Student: What is the starting design, and how does it sit on its target?

The target is a DUF3572 domain-containing protein: MRQDEAEVIGVQALGWIAAKDDLLDVFMGSSGVGLDMMRENAQDPEFLASVLDFLCLDDAWVTEFCESHDLPTDRPMRARQALPGGQQVHWT

The binder is a nanobody, numbered sequentially along its chain: QVQLVESGGGLVQPGGRLRLSCAASGFEEEILAMQWYRQSPGTERELVAAIAAKTGATDYGDSVKGRFTISRDNAKTTVYLEMNSLKPEDTATYYCSAIDLVGEYWGRGTQVTVSS

The two are predicted to dock like this:
């Protein structure tokens, strides 16, 4: 997956999270990022990587996001791997 | 008063071309991405193409890669879909969509029909 494609998926994920008030609050609390910071960095690849990290914490969120955007359910994780820090692998 | 207005749909023969336009207005937040979806009767909505507003990064549905091109005129807040090598399977209502930090917005759609 190209980084360009991954950036688009990251923006779509951000918009999906923002439209769900409960998830937006959780994201901001866990990341320490406020709304002004989100506006300034919304298309920055490093920020978008953190958005996808958050989305991928819950399989139900990934499934719902992918259904609403007509994406394969492995697409968000593959997009994360194409963004900054994507080669950090946690072994079992 | 967010509005997305699609235009450029119509009837075209197989192998033909169309260019769809979507004009965005009334946004108070910065638009992050613009997208095209399509839907045929009895089916679920399908992603066609998306473009990130600032960087111009693009993504395409598998069924349209190599045939369709999404682009954006930043000066006019308009997104375009260039549709080449059209097939009967491309017949659908095409919807423009935009994303900002408040939510997702949808146009009313424009009909594209590909038939002999």
């Amino acid at each position: 997956m190209r980084q360009d494609e991954a950036e688009v998926i990251g923006v779509q994920a951000l918009g999906w999270i923002a439209a769900k008030d409960d998830l937006l609050d959780v994201f901001m609390g866990s990341s320490g990022v406020g709304l002004d910071m989100m506006r300034e960095n919304a298309q920055d690849p490093e920020f978008l990587a953190s958005v996808l990290d958050f989305l991928c914490l819950d399989d139900a969120w990934v499934t719902e996001f992918c259904e609403s955007h007509d994406l394969p359910t492995d697409r968000p994780m593959r997009a994360r791997q194409a963004l900054p820090g994507g080669q950090q692998v946690h072994w079992t | 008063q967010v509005q997305l207005v699609e235009s450029g749909g119509g009837l075209v023969q197989p192998g033909g071309r169309l260019r769809l336009s979507c004009a965005a207005s009334g946004f108070e937040e910065e638009i992050l991405a613009m997208q095209w979806y399509r839907q045929s009767p009895g089916t679920e909505r399908e992603l066609v193409a998306a473009i990130a507003a600032k960087t111009g990064a693009t993504d395409y549905g598998d069924s349209v890669k190599g045939r369709f091109t999404i682009s954006r005129d930043n000066a006019k807040t308009t997104v375009y879909l260039e549709m080449n090598s059209l097939k009967p399977e491309d017949t659908a209502t095409y919807y423009c969509s935009a994303i900002d930090l408040v939510g997702e917005y949808w146009g009313r759609g424009t009909q594209v029909t590909v038939s002999s």

Tutor: Every structure and binding outcome here is a computational prediction, not a measurement. The nanobody lies across a mostly helical surface. In CDR1, Glu29 forms a salt bridge with target Arg39, Leu32 touches Ala42, and Gln35 hydrogen-bonds to Gln12. CDR2 meets target Asp4, Glu5, Val8, Gln43 and Arg75, while CDR3 reaches Gln12, Leu14, Met38, Arg39 and His69. Framework residues Tyr37 and Leu47 touch target His69 and Asp70.

Student: In the first round, does I99N bring about stronger binding?

Tutor: No, predicted binding matches the start. Ile99 in CDR3 rests against target Gln12, whereas Asn99 hydrogen-bonds to the backbone of Val11. Elsewhere, binder Gln35 loses its bond to Gln12 and Tyr37 gains one to the His69 backbone. The trades seem to cancel, and the start remains our working design.

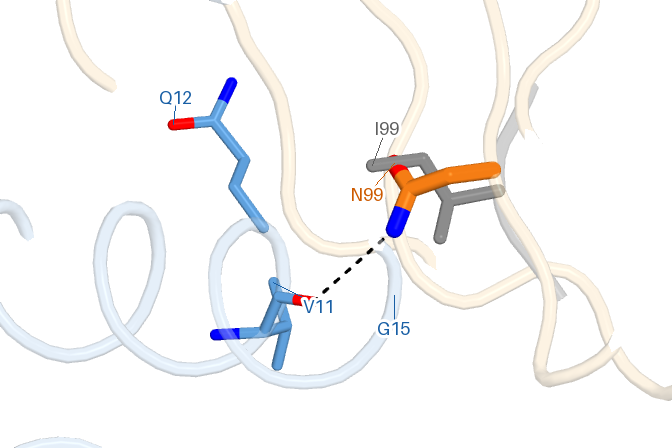
I99N near target Val11, Gln12 and Gly15, with the old side chain gray, the new one orange and target residues blue. Dashes in these pictures mark polar contacts in a single prediction; the text goes by what most predictions agree on, which may be fewer bonds.

Student: Is the E30Y+L101A variant a stronger binder?

Tutor: No, it's predicted to be far weaker, with no reliable placement on the target. Glu30 in CDR1 only grazes target Gln43, but Leu101 in CDR3 nestles against Leu14, Met38 and Arg39. I suspect alanine is too short to fill that space, though this pair cannot separate the changes.

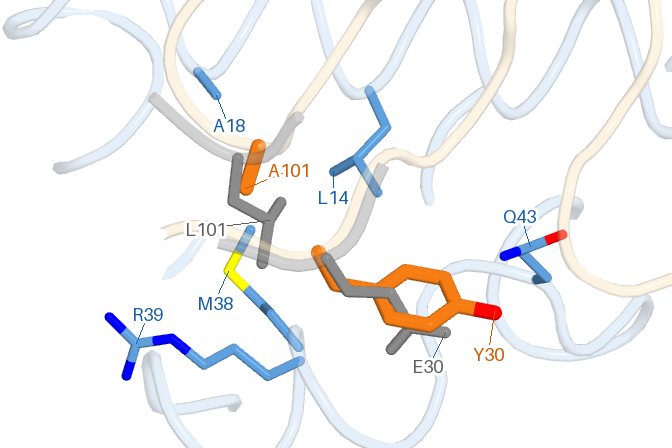
E30Y+L101A laid onto the earlier design's pose, near target Leu14, Met38, Arg39 and Gln43.

Student: Does E28T undermine what the working design does well?

Tutor: No, it keeps pace in the predictions. Neither glutamate nor threonine at this CDR1 position holds a lasting contact with the target, so the lost charge probably matters little. We keep Glu28.

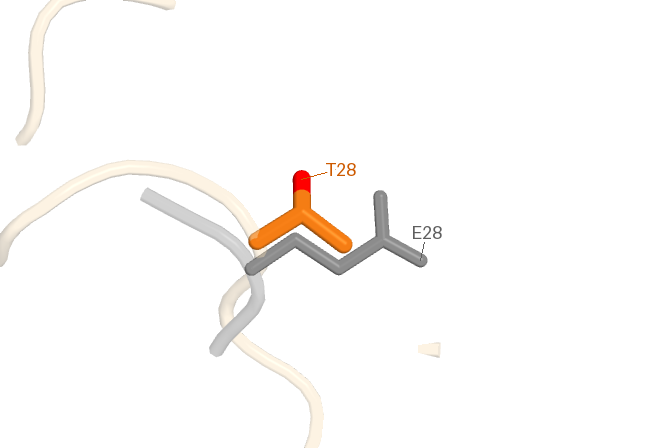
E28T, with no target residue close enough to draw.

Student: After L32N+E104S, does the binder attach better?

Tutor: No, it is predicted to attach much less well, and no dependable binding arrangement emerges. Asparagine replaces the nonpolar leucine that touches target Ala42, and short serine replaces the CDR3 glutamate that hydrogen-bonds to His69. Either change, or both, could be responsible.

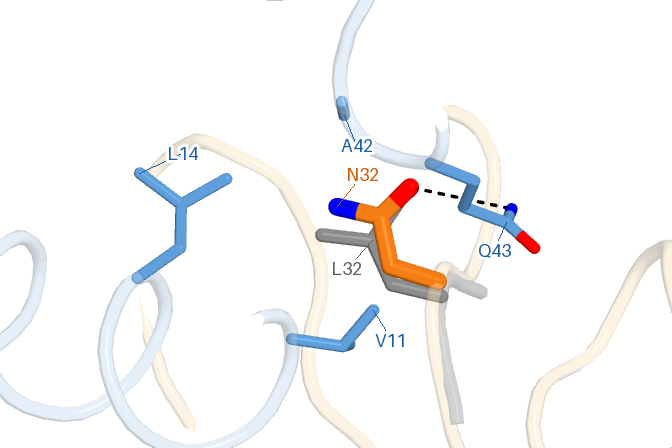
L32N beside target Val11, Leu14, Ala42 and Gln43.

Student: Does T58K+L101S strengthen binding?

Tutor: No, predicted binding weakens sharply, leaving the binder's position uncertain. Thr58 in CDR2 only skims target Arg2, Asp4, Glu5 and Val8. Small, polar serine seems a poor replacement for Leu101 against Leu14 and Met38, but the lysine could contribute too.

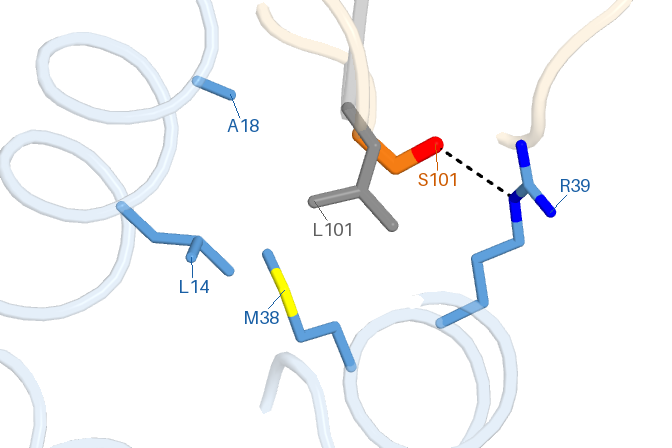
L101S near target Leu14, Ala18, Met38 and Arg39.

Student: Is A57K+V102K a stronger binder?

Tutor: No, it's expected to bind about as well. Ala57 in CDR2 touches target Asp4, and Lys57 makes salt bridges with both Asp4 and Glu7. CDR3 position 102 just brushes Ala18 and Ala19 either way. Exposed salt bridges often yield little because water already satisfies the charges, which may apply here. Neither change is kept.

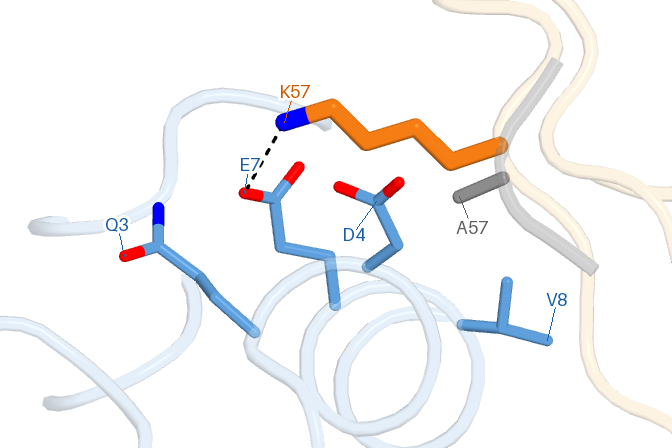
A57K beside target Asp4, Glu7 and Val8.

Student: Does V102A+E104I undermine the working design?

Tutor: No, its predicted binding holds level. Ala102 has only a glancing contact with target Ala18. Ile104 gives up glutamate's hydrogen bond to His69 and lies against Gly15, where the lack of a side chain leaves the helix approachable. That hydrogen bond appears replaceable, but the working design stays unchanged.

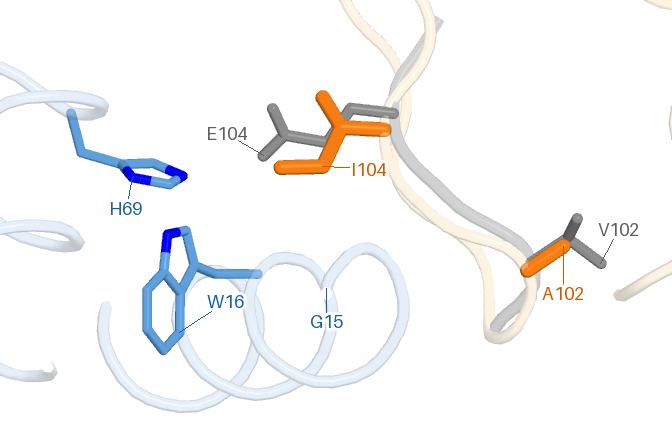
V102A+E104I near target Gly15, Trp16 and His69.

Student: After D59G+L101N, does the binder attach better?

Tutor: No, it attaches far less well in the predictions, which find no convincing fit. Glycine removes the CDR2 side chain that touches target Glu5 and Val8 and pairs with Arg75. Asparagine puts a polar amide where Leu101 meets Leu14 and Met38. Both are plausible costs, and we cannot divide the blame.

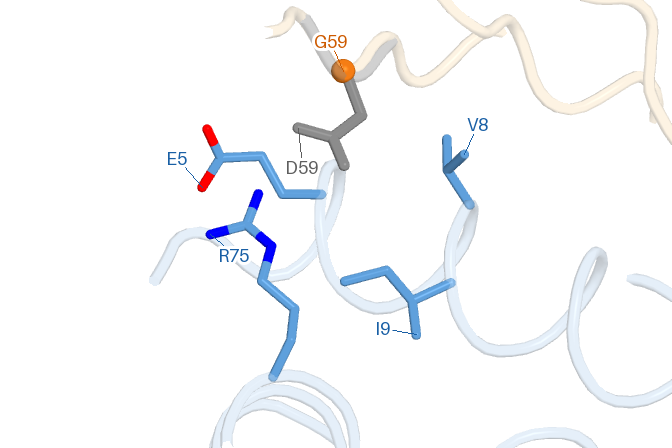
D59G laid onto the earlier design's pose, near target Glu5, Val8, Ile9 and Arg75.

Student: Does D59Y bring about stronger binding?

Tutor: Yes, stronger binding is predicted. Asp59 pairs with target Arg75 but also sits near the like charge of Glu5. Tyr59 drops both charge interactions, still touches Glu5 and Val8, and extends to Ile9 and Leu71. Binder Tyr37 also gains a hydrogen bond to the His69 backbone. Broader nonpolar contact and less repulsion probably outweigh the lost salt bridge. This becomes the working design.

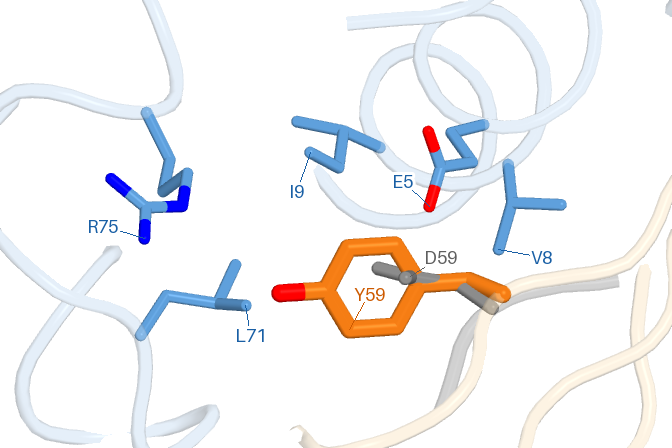
D59Y among target Glu5, Val8, Ile9, Leu71 and Arg75.

Student: Is the L32F variant stronger than that?

Tutor: No, it's a weaker binder by prediction. Leu32 touches target Ala42, and Phe32 adds Val11 and Leu14, but binder Leu101 loses its own contact with Leu14. The bulky ring may crowd this shared space, so extra contacts need not mean a better fit. Leu32 stays.

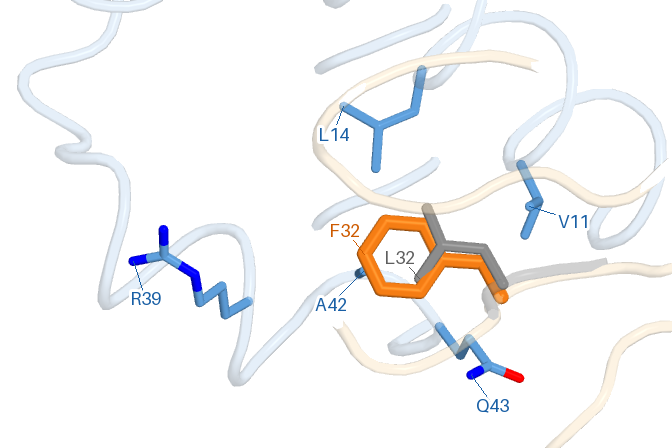
L32F near target Val11, Leu14, Arg39 and Ala42.

Student: Does E29K undermine what the working design does well?

Tutor: Yes, it undermines predicted binding. Glu29 forms a salt bridge with target Arg39, whereas Lys29 brings a positive charge close to that arginine. Turning attraction into repulsion is the likely cause, and we keep the glutamate.

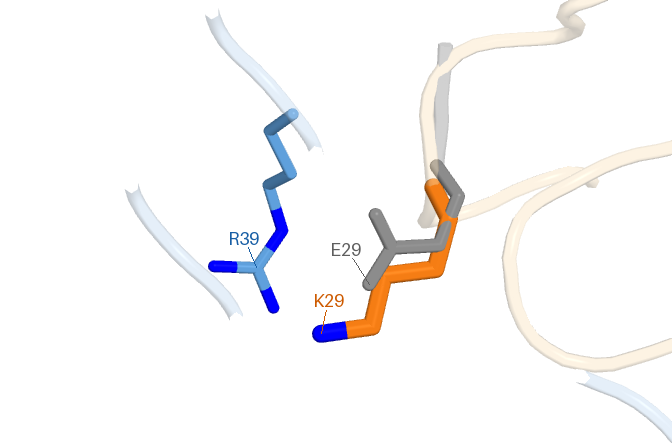
E29K beside target Arg39.

Student: After A52V+Y59D, does the binder attach better?

Tutor: Yes, it is predicted to attach better. Ala52 in CDR2 hardly reaches target Val8 and Gln43, while branched Val52 fits against Glu7, Val8, Val11 and Gln43. Asp59 returns, giving up Ile9 and Leu71 and recovering both the Arg75 salt bridge and the unfavorable closeness to Glu5.

Elsewhere, binder Leu32 gains contact with Gln43, Ala33 with Val11 and Ala50 with Val8, while framework Tyr37 and Leu47 let go of His69 and Asp70. This new working design differs from the start only by A52V, so valine accounts for the gain over the start, probably by filling a gap. Whether Tyr59 would help alongside it is untested.

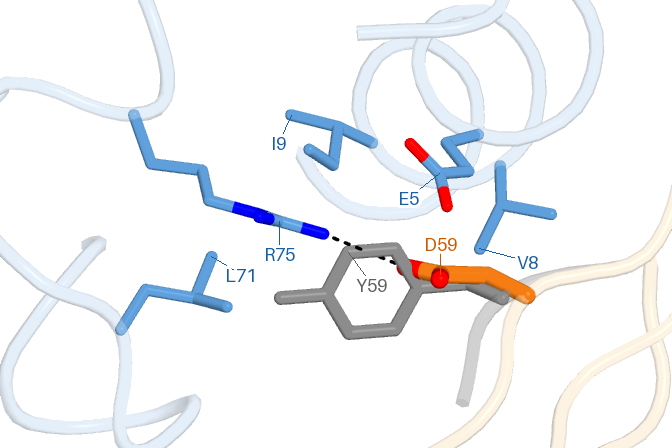
Y59D among target Glu5, Val8, Ile9, Leu71 and Arg75.

Student: Does E104R produce stronger binding?

Tutor: No, computed binding matches the working design. Like glutamate, Arg104 hydrogen-bonds to target His69, and it also leans on that residue and bonds to the Ser68 backbone. Target Val11 trades contact with binder Ile99 for Leu32. Position 104 appears indifferent to the sign of its charge, and Glu104 stays.

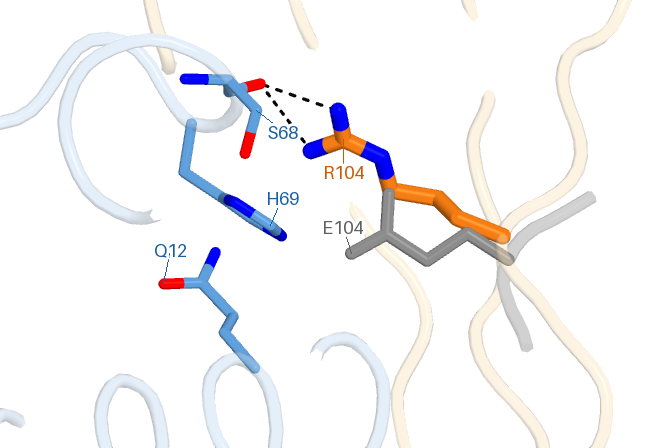
E104R near target Gln12, Ser68 and His69.

Student: Is the L101G variant a stronger binder?

Tutor: No, it's predicted to be much weaker. Leucine's close fit against target Leu14, Met38 and Arg39 shrinks to faint contact with Ala18 and Met38. Glycine likely leaves a hydrophobic gap and may loosen the loop. This change stands alone, supporting the suspicion that losing Leu101 also hurts the earlier pairs. We keep the leucine.

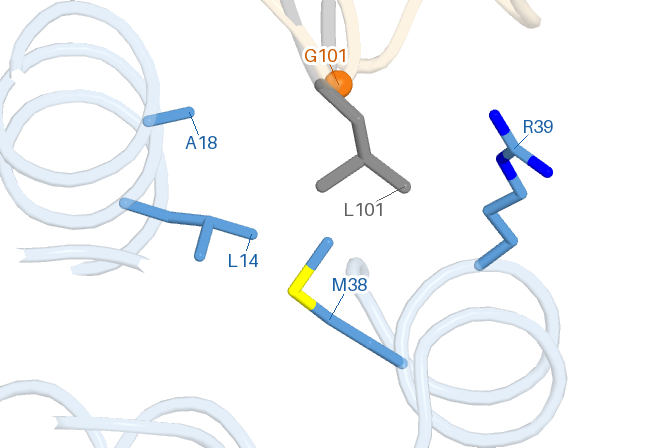
L101G near target Leu14, Ala18, Met38 and Arg39.

Student: Does A53I+V102A undermine the working design?

Tutor: No, it is expected to keep pace. CDR2 position 53 hydrogen-bonds to target Gln43 through its backbone, which isoleucine supplies just as alanine does. Ala102 merely grazes Ala19, and binder Leu32 picks up Val11. Neither new side chain gains a substantial contact, and neither is kept.

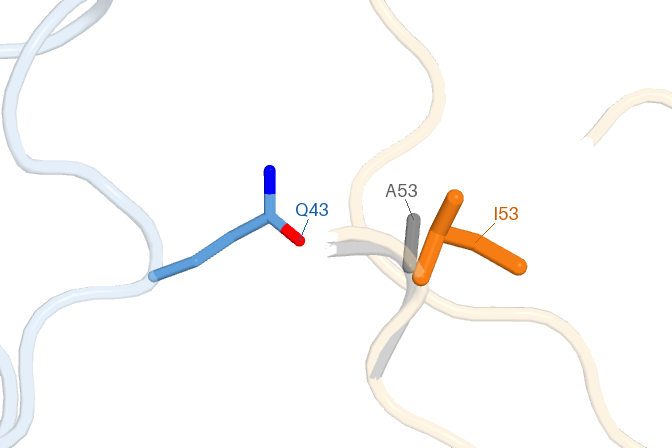
A53I beside target Gln43.

Student: After L32H+K54R, does the binder attach better?

Tutor: No, about as before in the predictions. His32 retains leucine's contacts with target Ala42 and Gln43. Arg54 in CDR2 keeps lysine's backbone bond and contact with Gln43, adding hydrogen bonds to the backbones of Arg39 and Glu40. Meanwhile, binder Leu101 slips away from Leu14 and Arg39. Gains may offset losses, though this also cautions against blaming the L32F result solely on the lost Leu14 contact. The working design stands.

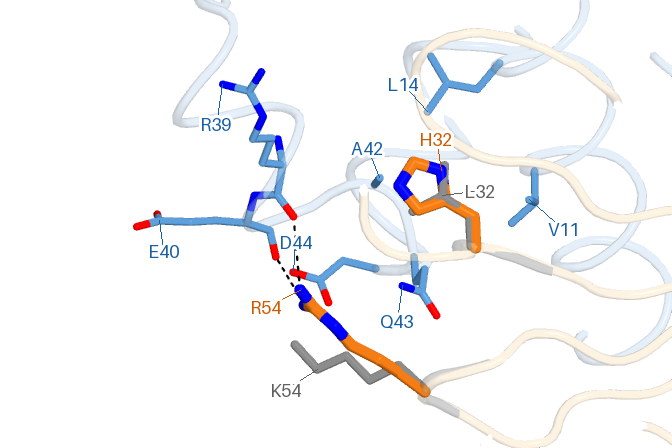
L32H+K54R near target Arg39, Glu40, Ala42 and Gln43.

Student: Does V102A alone bring about stronger binding?

Tutor: No, predicted binding is about the same. Both valine and alanine only skirt target Ala18 and Ala19, so there seems little to lose. A salt bridge appears between binder Lys54 and target Asp44 without evident benefit, and Val102 stays.

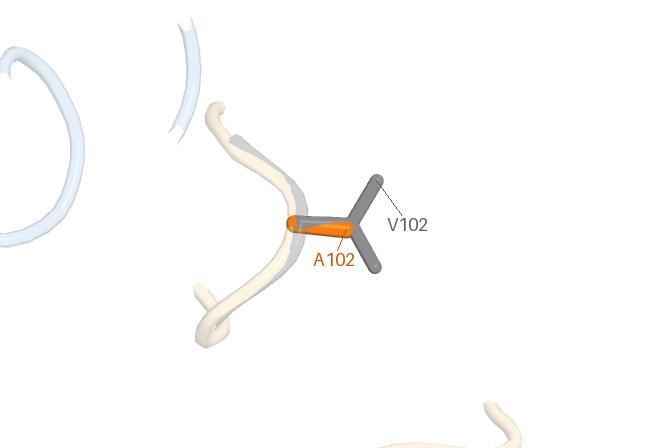
V102A, with no target residue near enough to be drawn.

Student: Which design comes out best overall?

Tutor: The one from the A52V+Y59D round, whose only net change is A52V. It is predicted to bind far better than the start, with moderate confidence in the modelled interface.

Its sequence is: QVQLVESGGGLVQPGGRLRLSCAASGFEEEILAMQWYRQSPGTERELVAAIVAKTGATDYGDSVKGRFTISRDNAKTTVYLEMNSLKPEDTATYYCSAIDLVGEYWGRGTQVTVSS

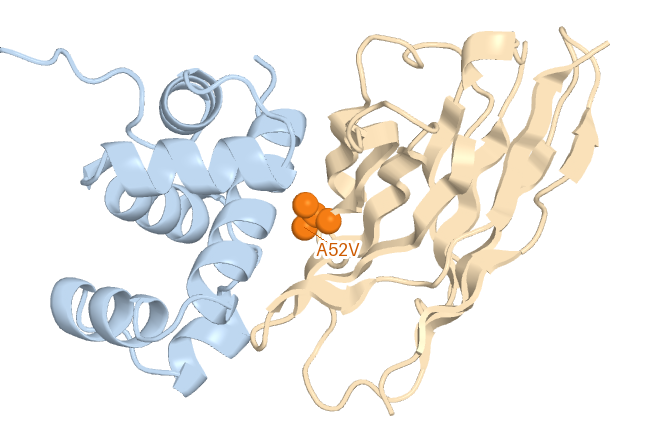
The whole final complex, with the target pale blue, the binder pale orange and the side chain of the A52V change as orange spheres.

Student: So what does this target want from a binder?

Tutor: The predictions favor well-fitted hydrophobic side chains at two places: Leu101 against target Leu14, Met38 and Arg39, and Val52 against Glu7, Val8, Val11 and Gln43. They also favor acidic Glu29 opposite Arg39. Around these, binder residues 53 and 54 hold target Gln43 through their backbones, and Gln35 bonds to Gln12.

Leucine suits position 32, with histidine tolerated alongside Arg54. At 59, tyrosine is favored over aspartate when 52 is alanine, although the best design carries aspartate. Positions 28, 57, 99, 102 and 104 accept several of the substitutions tried, but added salt bridges and hydrogen bonds there bring no clear predicted gain.

The predictions argue against a small or polar residue at 101, a positive charge at 29 and a bulky phenylalanine at 32. L32N+E104S is also best avoided, though its individual effects remain unresolved.